A nanobody against a Dyella DUF4189 protein, mutation by mutation

The target is a DUF4189 domain-containing protein from an unclassified Dyella.

Target sequence: MRYLSRWGSIATSNTTQKMGVSFGELSQSIAQRNAMERCASPDCRIDFTYRDQCVAVAWGATYSSMSSAMTVDEASAISMKRCRKKTSDCQIVYTECSPAEQVP

Starting nanobody, numbered sequentially rather than by an antibody scheme: QVQLVESGGGLVQAGGSLRLSCAASGYTDGINAMGWYRQAPGKERELVAGIELRYGVTYYADSVKGRFTISRDNAKNTVYLQMNSLKPEDTAVYYCAARDVYYFGLMYWGQGTQVTVSS

In silico complex, binder last:
Amino acid sequence: MRYLSRWGSIATSNTTQKMGVSFGELSQSIAQRNAMERCASPDCRIDFTYRDQCVAVAWGATYSSMSSAMTVDEASAISMKRCRKKTSDCQIVYTECSPAEQVP
Amino acid sequence: QVQLVESGGGLVQAGGSLRLSCAASGYTDGINAMGWYRQAPGKERELVAGIELRYGVTYYADSVKGRFTISRDNAKNTVYLQMNSLKPEDTAVYYCAARDVYYFGLMYWGQGTQVTVSS
């Protein structure tokens, strides 16, 4: 049984407050390029890249947290814990999975 | 632009129930989380409950856990707040809010709906 890795990435811009996301991509470089394109601003930067896992973004009043894990629930718990240590009004605002693809 | 329309507020006796609804319309493509805030007179607006719309991850303030339930109907672009076992301290204007994941947490707000819980 063989698996090919699948990637996701998140890019953000402080000046426009945009977030560009990618998931299920064939490589790290493709995931990062697509996230940057979707962020679509000169000051975009990659904030998080993950492989064969799920991501969760927690967003609070003055801080955001991004974490990955094998499940959305695990990633969400980690991100919420980190967010709540830093700020109030933390909420999960984005989740996604990029599971490895089984190939014959 | 996104418009949020709340409904379902009103006057209810302590121990009673209300169900709030919030329908989103307009350019909703980037809305990935919705929630309910409340503001009582003289207090700051606080997040009461939230839901992430893809996988359904929820959040509840400690003061409402076990009493309030947030849910969604993605086909109608609508979220609900079922409020049970209401207490006078739940009295507030309840605001629906939505977050646009593509714009770093840009918030859209509804006009608010009054919930009044009498003893």
């Amino acid at each position: 049984m063989r698996y090919l890795s699948r990637w996701g990435s998140i890019a953000t811009s402080n000046t426009t407050q945009k977030m560009g996301v990618s998931f299920g991509e064939l490589s790290q470089s493709i995931a990062q390029r697509n996230a940057m394109e979707r962020c679509a601003s000169p000051d975009c930067r990659i904030d998080f890249t993950y492989r064969d896992q799920c991501v969760a973004v927690a967003w609070g009043a003055t801080y955001s947290s991004m974490s990955s894990a094998m499940t959305v629930d695990e990633a969400s718990a980690i991100s919420m814990k980190r967010c709540r240590k830093k700020t109030s009004d933390c909420q999960i605002v984005y989740t996604e999975c990029s599971p490895a693809e089984q190939v014959p | 632009q996104v418009q949020l329309v709340e409904s379902g507020g009103g006057l209810v006796q302590a121990g009673g129930s209300l169900r709030l609804s919030c329908a989103a319309s307009g350019y909703t493509d980037g809305i990935n989380a919705m929630g309910w805030y409340r503001q009582a007179p003289g207090k700051e607006r606080e997040l009461v409950a939230g839901i992430e719309l893809r996988y359904g991850v929820t959040y509840y303030a400690d003061s409402v856990k076990g009493r309030f339930t947030i849910s969604r109907d993605n086909a109608k672009n609508t979220v609900y707040l079922q409020m049970n076992s209401l207490k006078p301290e739940d009295t507030a204007v309840y605001y629906c809010a939505a977050r646009d994941v593509y714009y770093f947490g840009l918030m859209y707000w509804g006009q608010g709906t009054q919930v009044t819980v009498s003893s």

Every structure and binding outcome here comes from prediction, not from experiment.

Trial 1 makes A33Y in the nanobody's CDR1 loop and Y55N in CDR2, and the pair is predicted to be worse than the start. Originally, A33 rests on target V93, while Y55 lies against target V72, T95, E96 and C97. The variant cannot be placed reliably, and either mutation could be responsible. The starting sequence remains the working design, the best so far and the basis for the next trial.

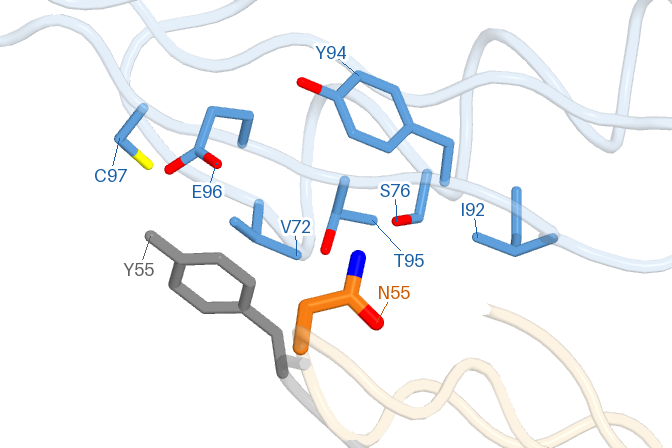
Y55N overlaid on the earlier pose, with the old side chain gray, the new one orange, and target residues including V72, T95, E96 and C97 blue. Throughout, dashed lines are the polar contacts of just the one model drawn; only those that persist from model to model count as bonds in the text.

In trial 2, the variant with E52L in CDR2 and Y103R in CDR3 is modelled as a weaker binder. E52 lies along target I92 through T95 and hydrogen-bonds to T95, while Y103 touches target K18. Leucine cannot make that bond, and arginine would bring positive charge near a lysine. Either could explain why no dependable pose emerges, and both are dropped.

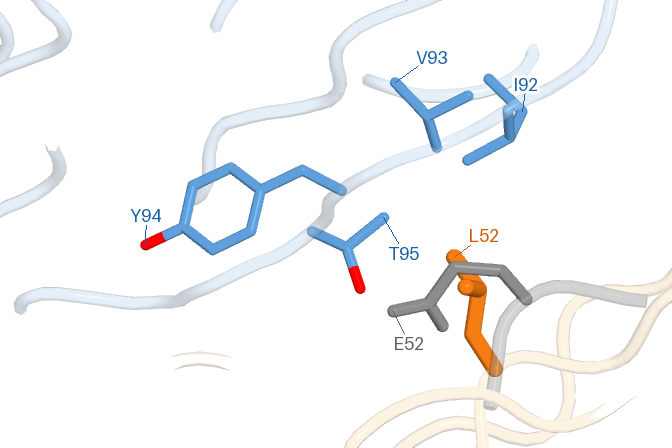
E52L beside target I92, V93, Y94 and T95.

In trial 3, V101I in CDR3 yields a binder predicted to grip the target more firmly than the working design. Valine touches target Y94; isoleucine keeps that contact and reaches target M19, so its extra carbon probably fills some hydrophobic space. Binder R54 also gains contact with target Y94 and a hydrogen bond to the target backbone at T95. V101I is carried forward.

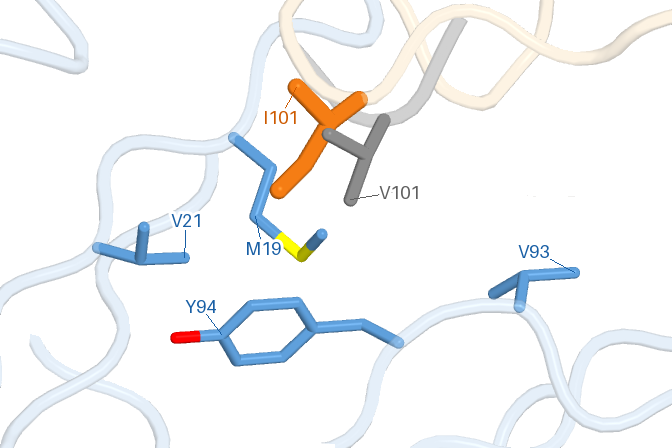
V101I with target M19, V21, V93 and Y94.

Trial 4 tries F104D in CDR3, which is expected to strongly disfavor complex formation. F104 nestles among target T12, Q17, K18, M19 and W59, and its backbone hydrogen-bonds to that of Q17. With aspartate, no convincing complex forms in the model. A small charged group presumably cannot replace the hydrophobic contact this version of the loop relies on, so the mutation is set aside.

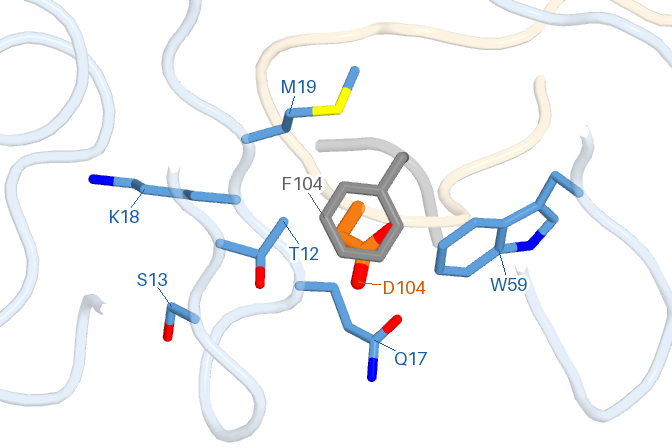
F104D overlaid on the earlier pose, near target T12, Q17, K18, M19 and W59.

Trial 5 sets Y55T against the working design, and the prediction is far worse. Tyrosine spans target V72, T95, E96 and C97, here with a hydrogen bond to E96. The threonine variant has no reliable pose, perhaps because a short, branched side chain cannot cover the surface a ring does. It is discarded.

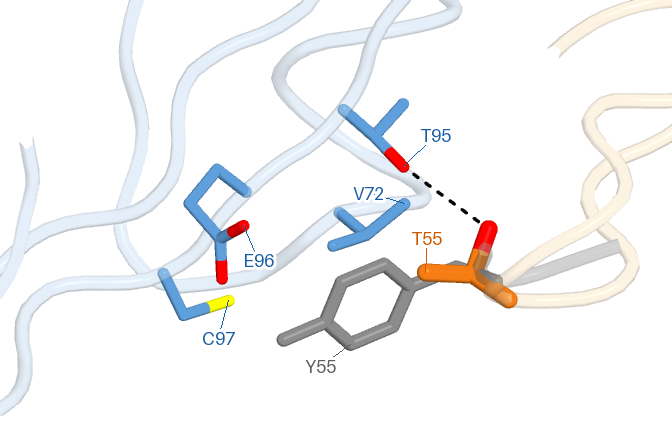
Y55T with target V72, T95, E96 and C97.

In trial 6, the Y55H variant, modelled with the target, appears to be a stronger binder. Histidine stays against target V72, T95 and E96, gives up C97, and hydrogen-bonds to T95 instead of E96. Taken with the threonine and asparagine results, this suggests that the site suits a flat ring with a polar edge. H55 joins the working design.

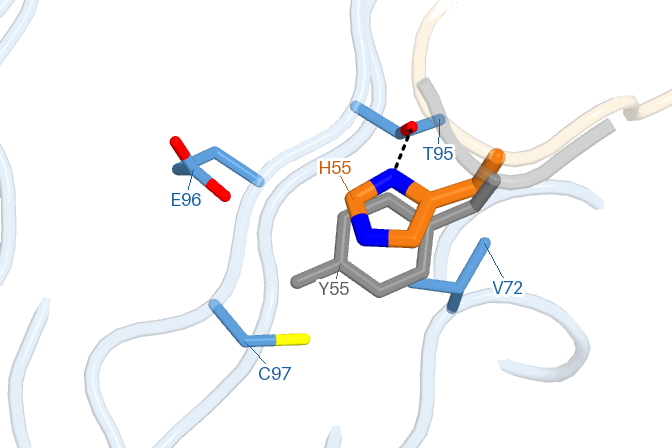
Y55H beside target V72, T95, E96 and C97.

In trial 7, E52D yields a binder predicted to hold the target far less firmly. Glutamate runs along target I92 through T95, bonding to both the backbone and the side chain of T95. Aspartate has the same charge but is one carbon shorter, and the variant finds no settled placement. Reach therefore seems to matter, and E52 stays.

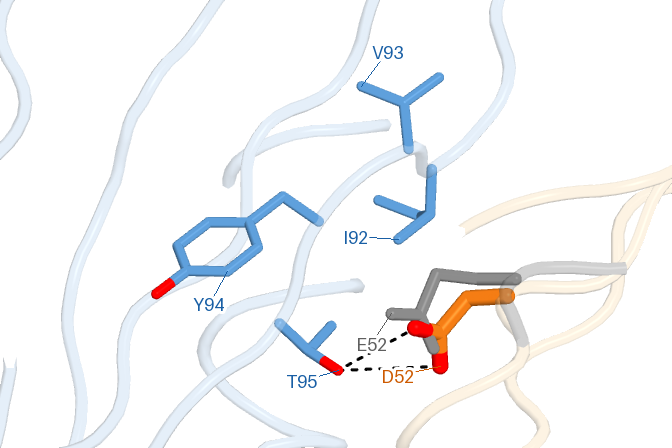
E52D along target I92, V93, Y94 and T95.

Trial 8 introduces M107Q in CDR3, which is predicted to favor complex formation. Methionine has no steady contact, and glutamine only grazes target Q91. Elsewhere, binder Y37 gains contact with target D89, and binder Y59 meets target Q91 and bonds to the backbone of I92. Binder M34 loses its backbone bond to target Q91, and binder V57 leaves target I92. This exchange does not clearly explain the gain, but Q107 is kept.

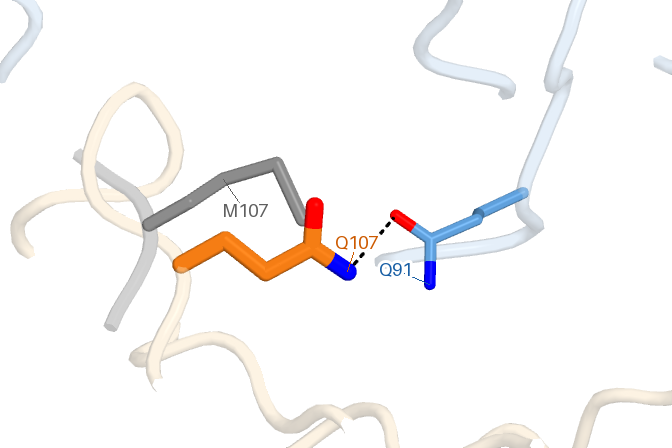
M107Q near target Q91.

Trial 9 compares Y59N in CDR2 with the working design, and the computed result is better. Asparagine retains tyrosine's contacts with target M80 and I92, including the bond to the I92 backbone, but leaves Q91. Binder M34 and V57 recover their lost contacts and binder L47 reaches target Q91, while binder Y37 leaves target D89 and binder R99 loses a bond to target Q91. The smaller residue may let its neighbors settle closer while preserving the backbone bond. N59 is adopted.

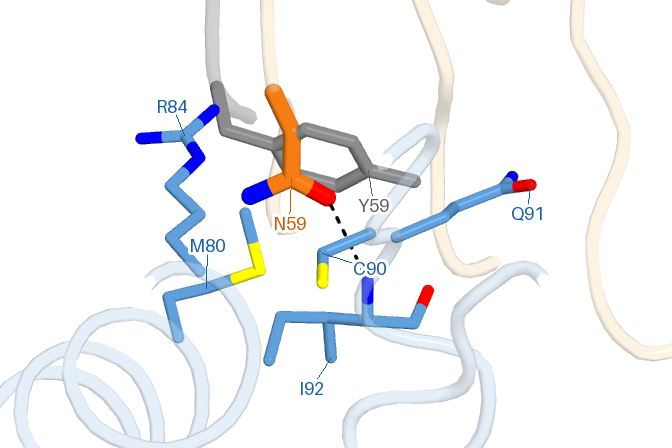
Y59N among target M80, R84, Q91 and I92.

In trial 10, the Y102F variant in CDR3 is modelled as about the same in binding strength. Y102 makes a backbone-to-backbone hydrogen bond with target M19, whereas F102 only brushes target K18 and M19. The tyrosine hydroxyl seems to contribute little, and the working design is unchanged.

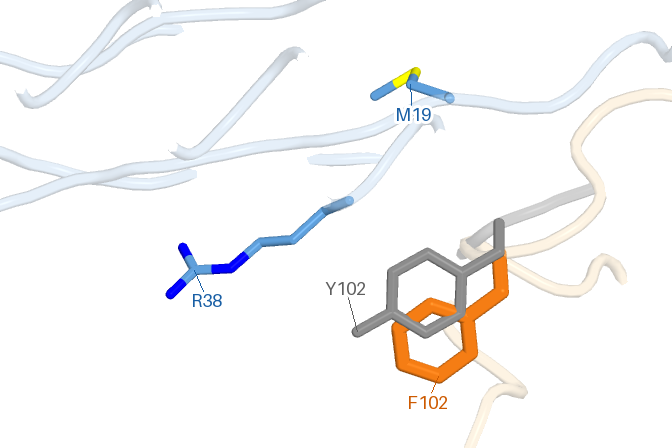
Y102F with target M19 and R38.

In trial 11, V57T and N59T in CDR2 yield a binder expected to grip less firmly. T57 touches target I92 just as valine does. T59 keeps target M80 and picks up Q91, but loses asparagine's contact and backbone hydrogen bond with I92. That loss is a plausible cause, though the two mutations are not separated. Neither is kept.

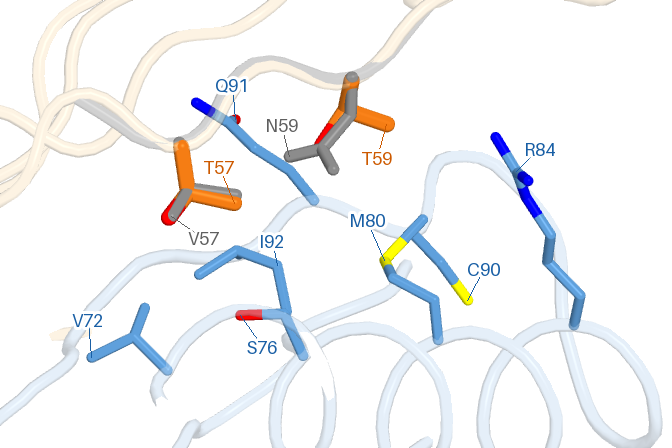
V57T and N59T near target M80, Q91 and I92.

Trial 12 makes N32S in CDR1, which is predicted to leave complex formation essentially unaffected. Asparagine and serine both hydrogen-bond to the backbone of target V93, so either small polar residue appears able to serve. The working design retains N32.

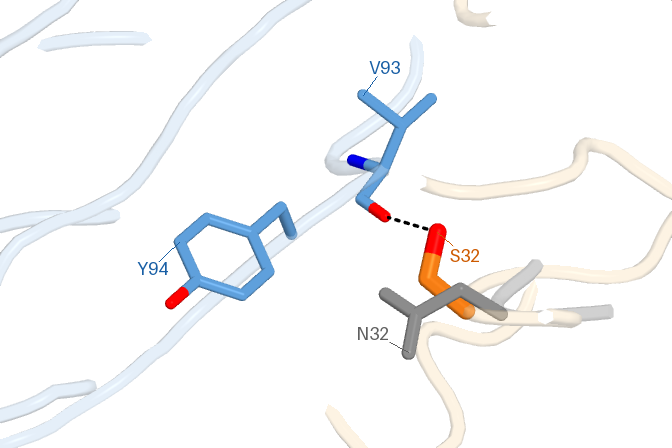
N32S beside target V93 and Y94.

Trial 13 tests A33Y alone, and the prediction is worse than for the working design. Tyrosine keeps alanine's contact with target V93 and adds packing and a hydrogen bond with Q91; binder N59, R99 and L106 gain contacts too. However, binder M34 loses its backbone bond to target Q91, and binder R54 loses its hold on target Y94 and the T95 backbone. The bulky ring may displace interactions more useful than those it creates. A33 stays.

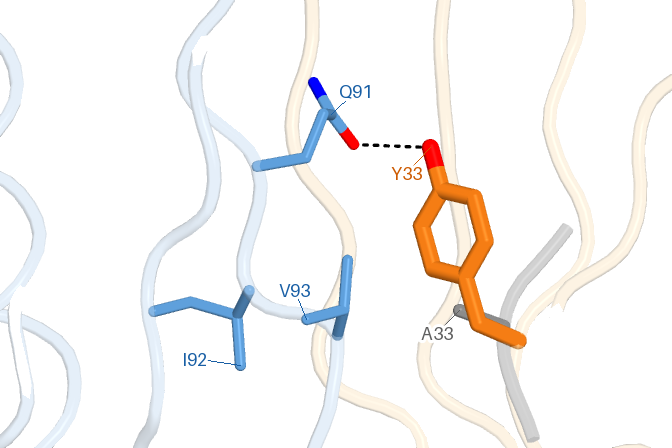
A33Y with target Q91, I92 and V93.

In trial 14, the I51L variant in CDR2 is modelled as much the same binder. Both isoleucine and leucine merely skim target Q91, which may be why exchanging these similar side chains matters so little. I51 is retained.

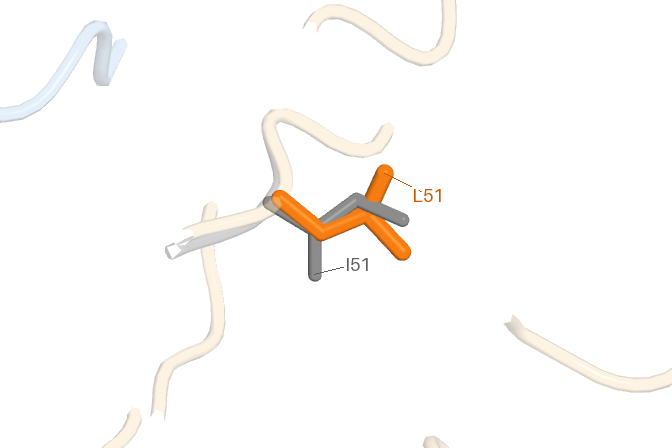
I51L, with no target residue close enough to be drawn.

In trial 15, E52F yields a binder with a far weaker predicted grip. Phenylalanine cannot reproduce glutamate's hydrogen bonds to target T95, and the variant has no trustworthy pose. Together with leucine and aspartate, it points to a need for both length and a hydrogen-bonding tip. E52 remains.

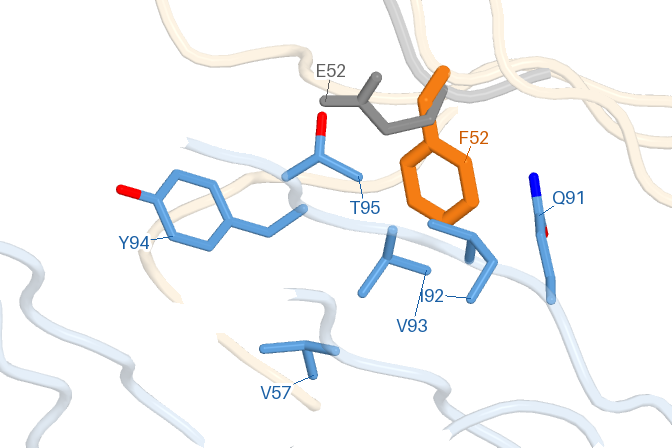
E52F overlaid on the earlier pose, alongside target Q91 through T95.

Trial 16 combines Y103H and F104Y, which are expected to make little difference to complex formation. H103 touches target K18 as tyrosine does. Y104 preserves the backbone bond with target Q17 and the contacts with M19 and W59, trading V93 for packing against T12 and Q17. Similar rings seem to do similar work here, and neither mutation is carried forward.

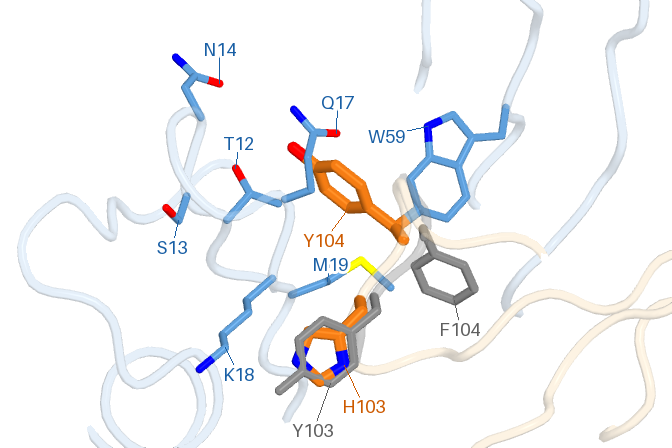
Y103H and F104Y among target T12, Q17, K18, M19 and W59.

Trial 17 pairs Y102F with F104D, and against the working design the prediction is better. F104 had been touching target M19, W59 and V93 and bonding to the Q17 backbone; D104 only skirts target T16 and K18, and binder Y103 leaves K18. F102 now lies against target V21 and Y94, while binder I101 takes over the backbone bond with target M19 from position 102 and reaches target W59.

Separately, Y102F was neutral and F104D was far worse, although F104D was tried in an earlier working design. The likely reading is that the loop rearranges, with I101 and F102 supplying the hydrophobic contact and aspartate sitting at the polar margin. Both mutations are kept.

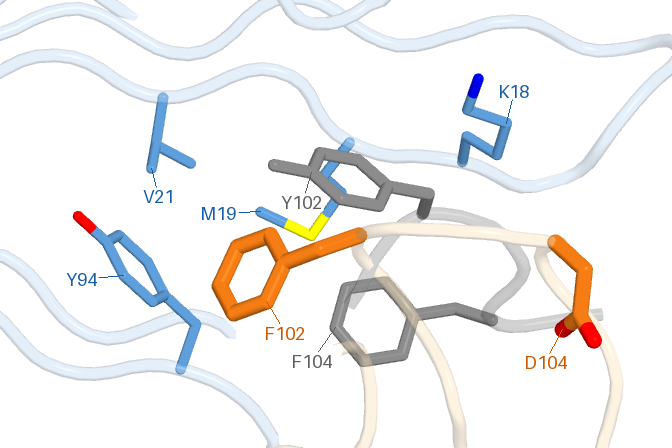
Y102F and F104D, with the old binder overlaid on the new pose, near target K18, M19, V21 and Y94.

The best design overall carries Y55H, Y59N, V101I, Y102F, F104D and M107Q. It is predicted to be far better than the start, with a confidently modelled interface.

Final sequence: QVQLVESGGGLVQAGGSLRLSCAASGYTDGINAMGWYRQAPGKERELVAGIELRHGVTNYADSVKGRFTISRDNAKNTVYLQMNSLKPEDTAVYYCAARDIFYDGLQYWGQGTQVTVSS

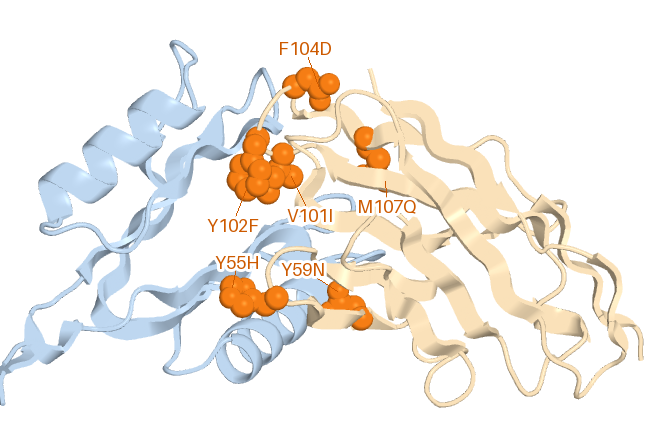
The whole final complex, with the target pale blue, the binder pale orange, and side chains that differ from the start as orange spheres.

The predictions favor a binder that follows the target strand from Q91 to C97 with well-placed hydrogen bonds. Binder position 52 wants glutamate, reaching target T95, and position 55 wants a polar ring, with histidine the best tried. Asparagine suits position 59, where it bonds to the target backbone at I92. Position 33 does better small, and position 32 accepts asparagine or serine. Binder R54 forms a salt bridge with target E96, though it is never varied, and glutamine is preferred to methionine at 107 for unclear reasons.

In CDR3, the predictions favor hydrophobic cover for target M19, W59 and Y94, supplied by I101 with either an aromatic residue at 104 or, better, F102 paired with D104. They argue against shortening E52 or making it hydrophobic, a short ringless residue at 55, a bulky ring at 33, threonines at both 57 and 59, and removing the ring at 104 when nothing else takes over its hydrophobic role.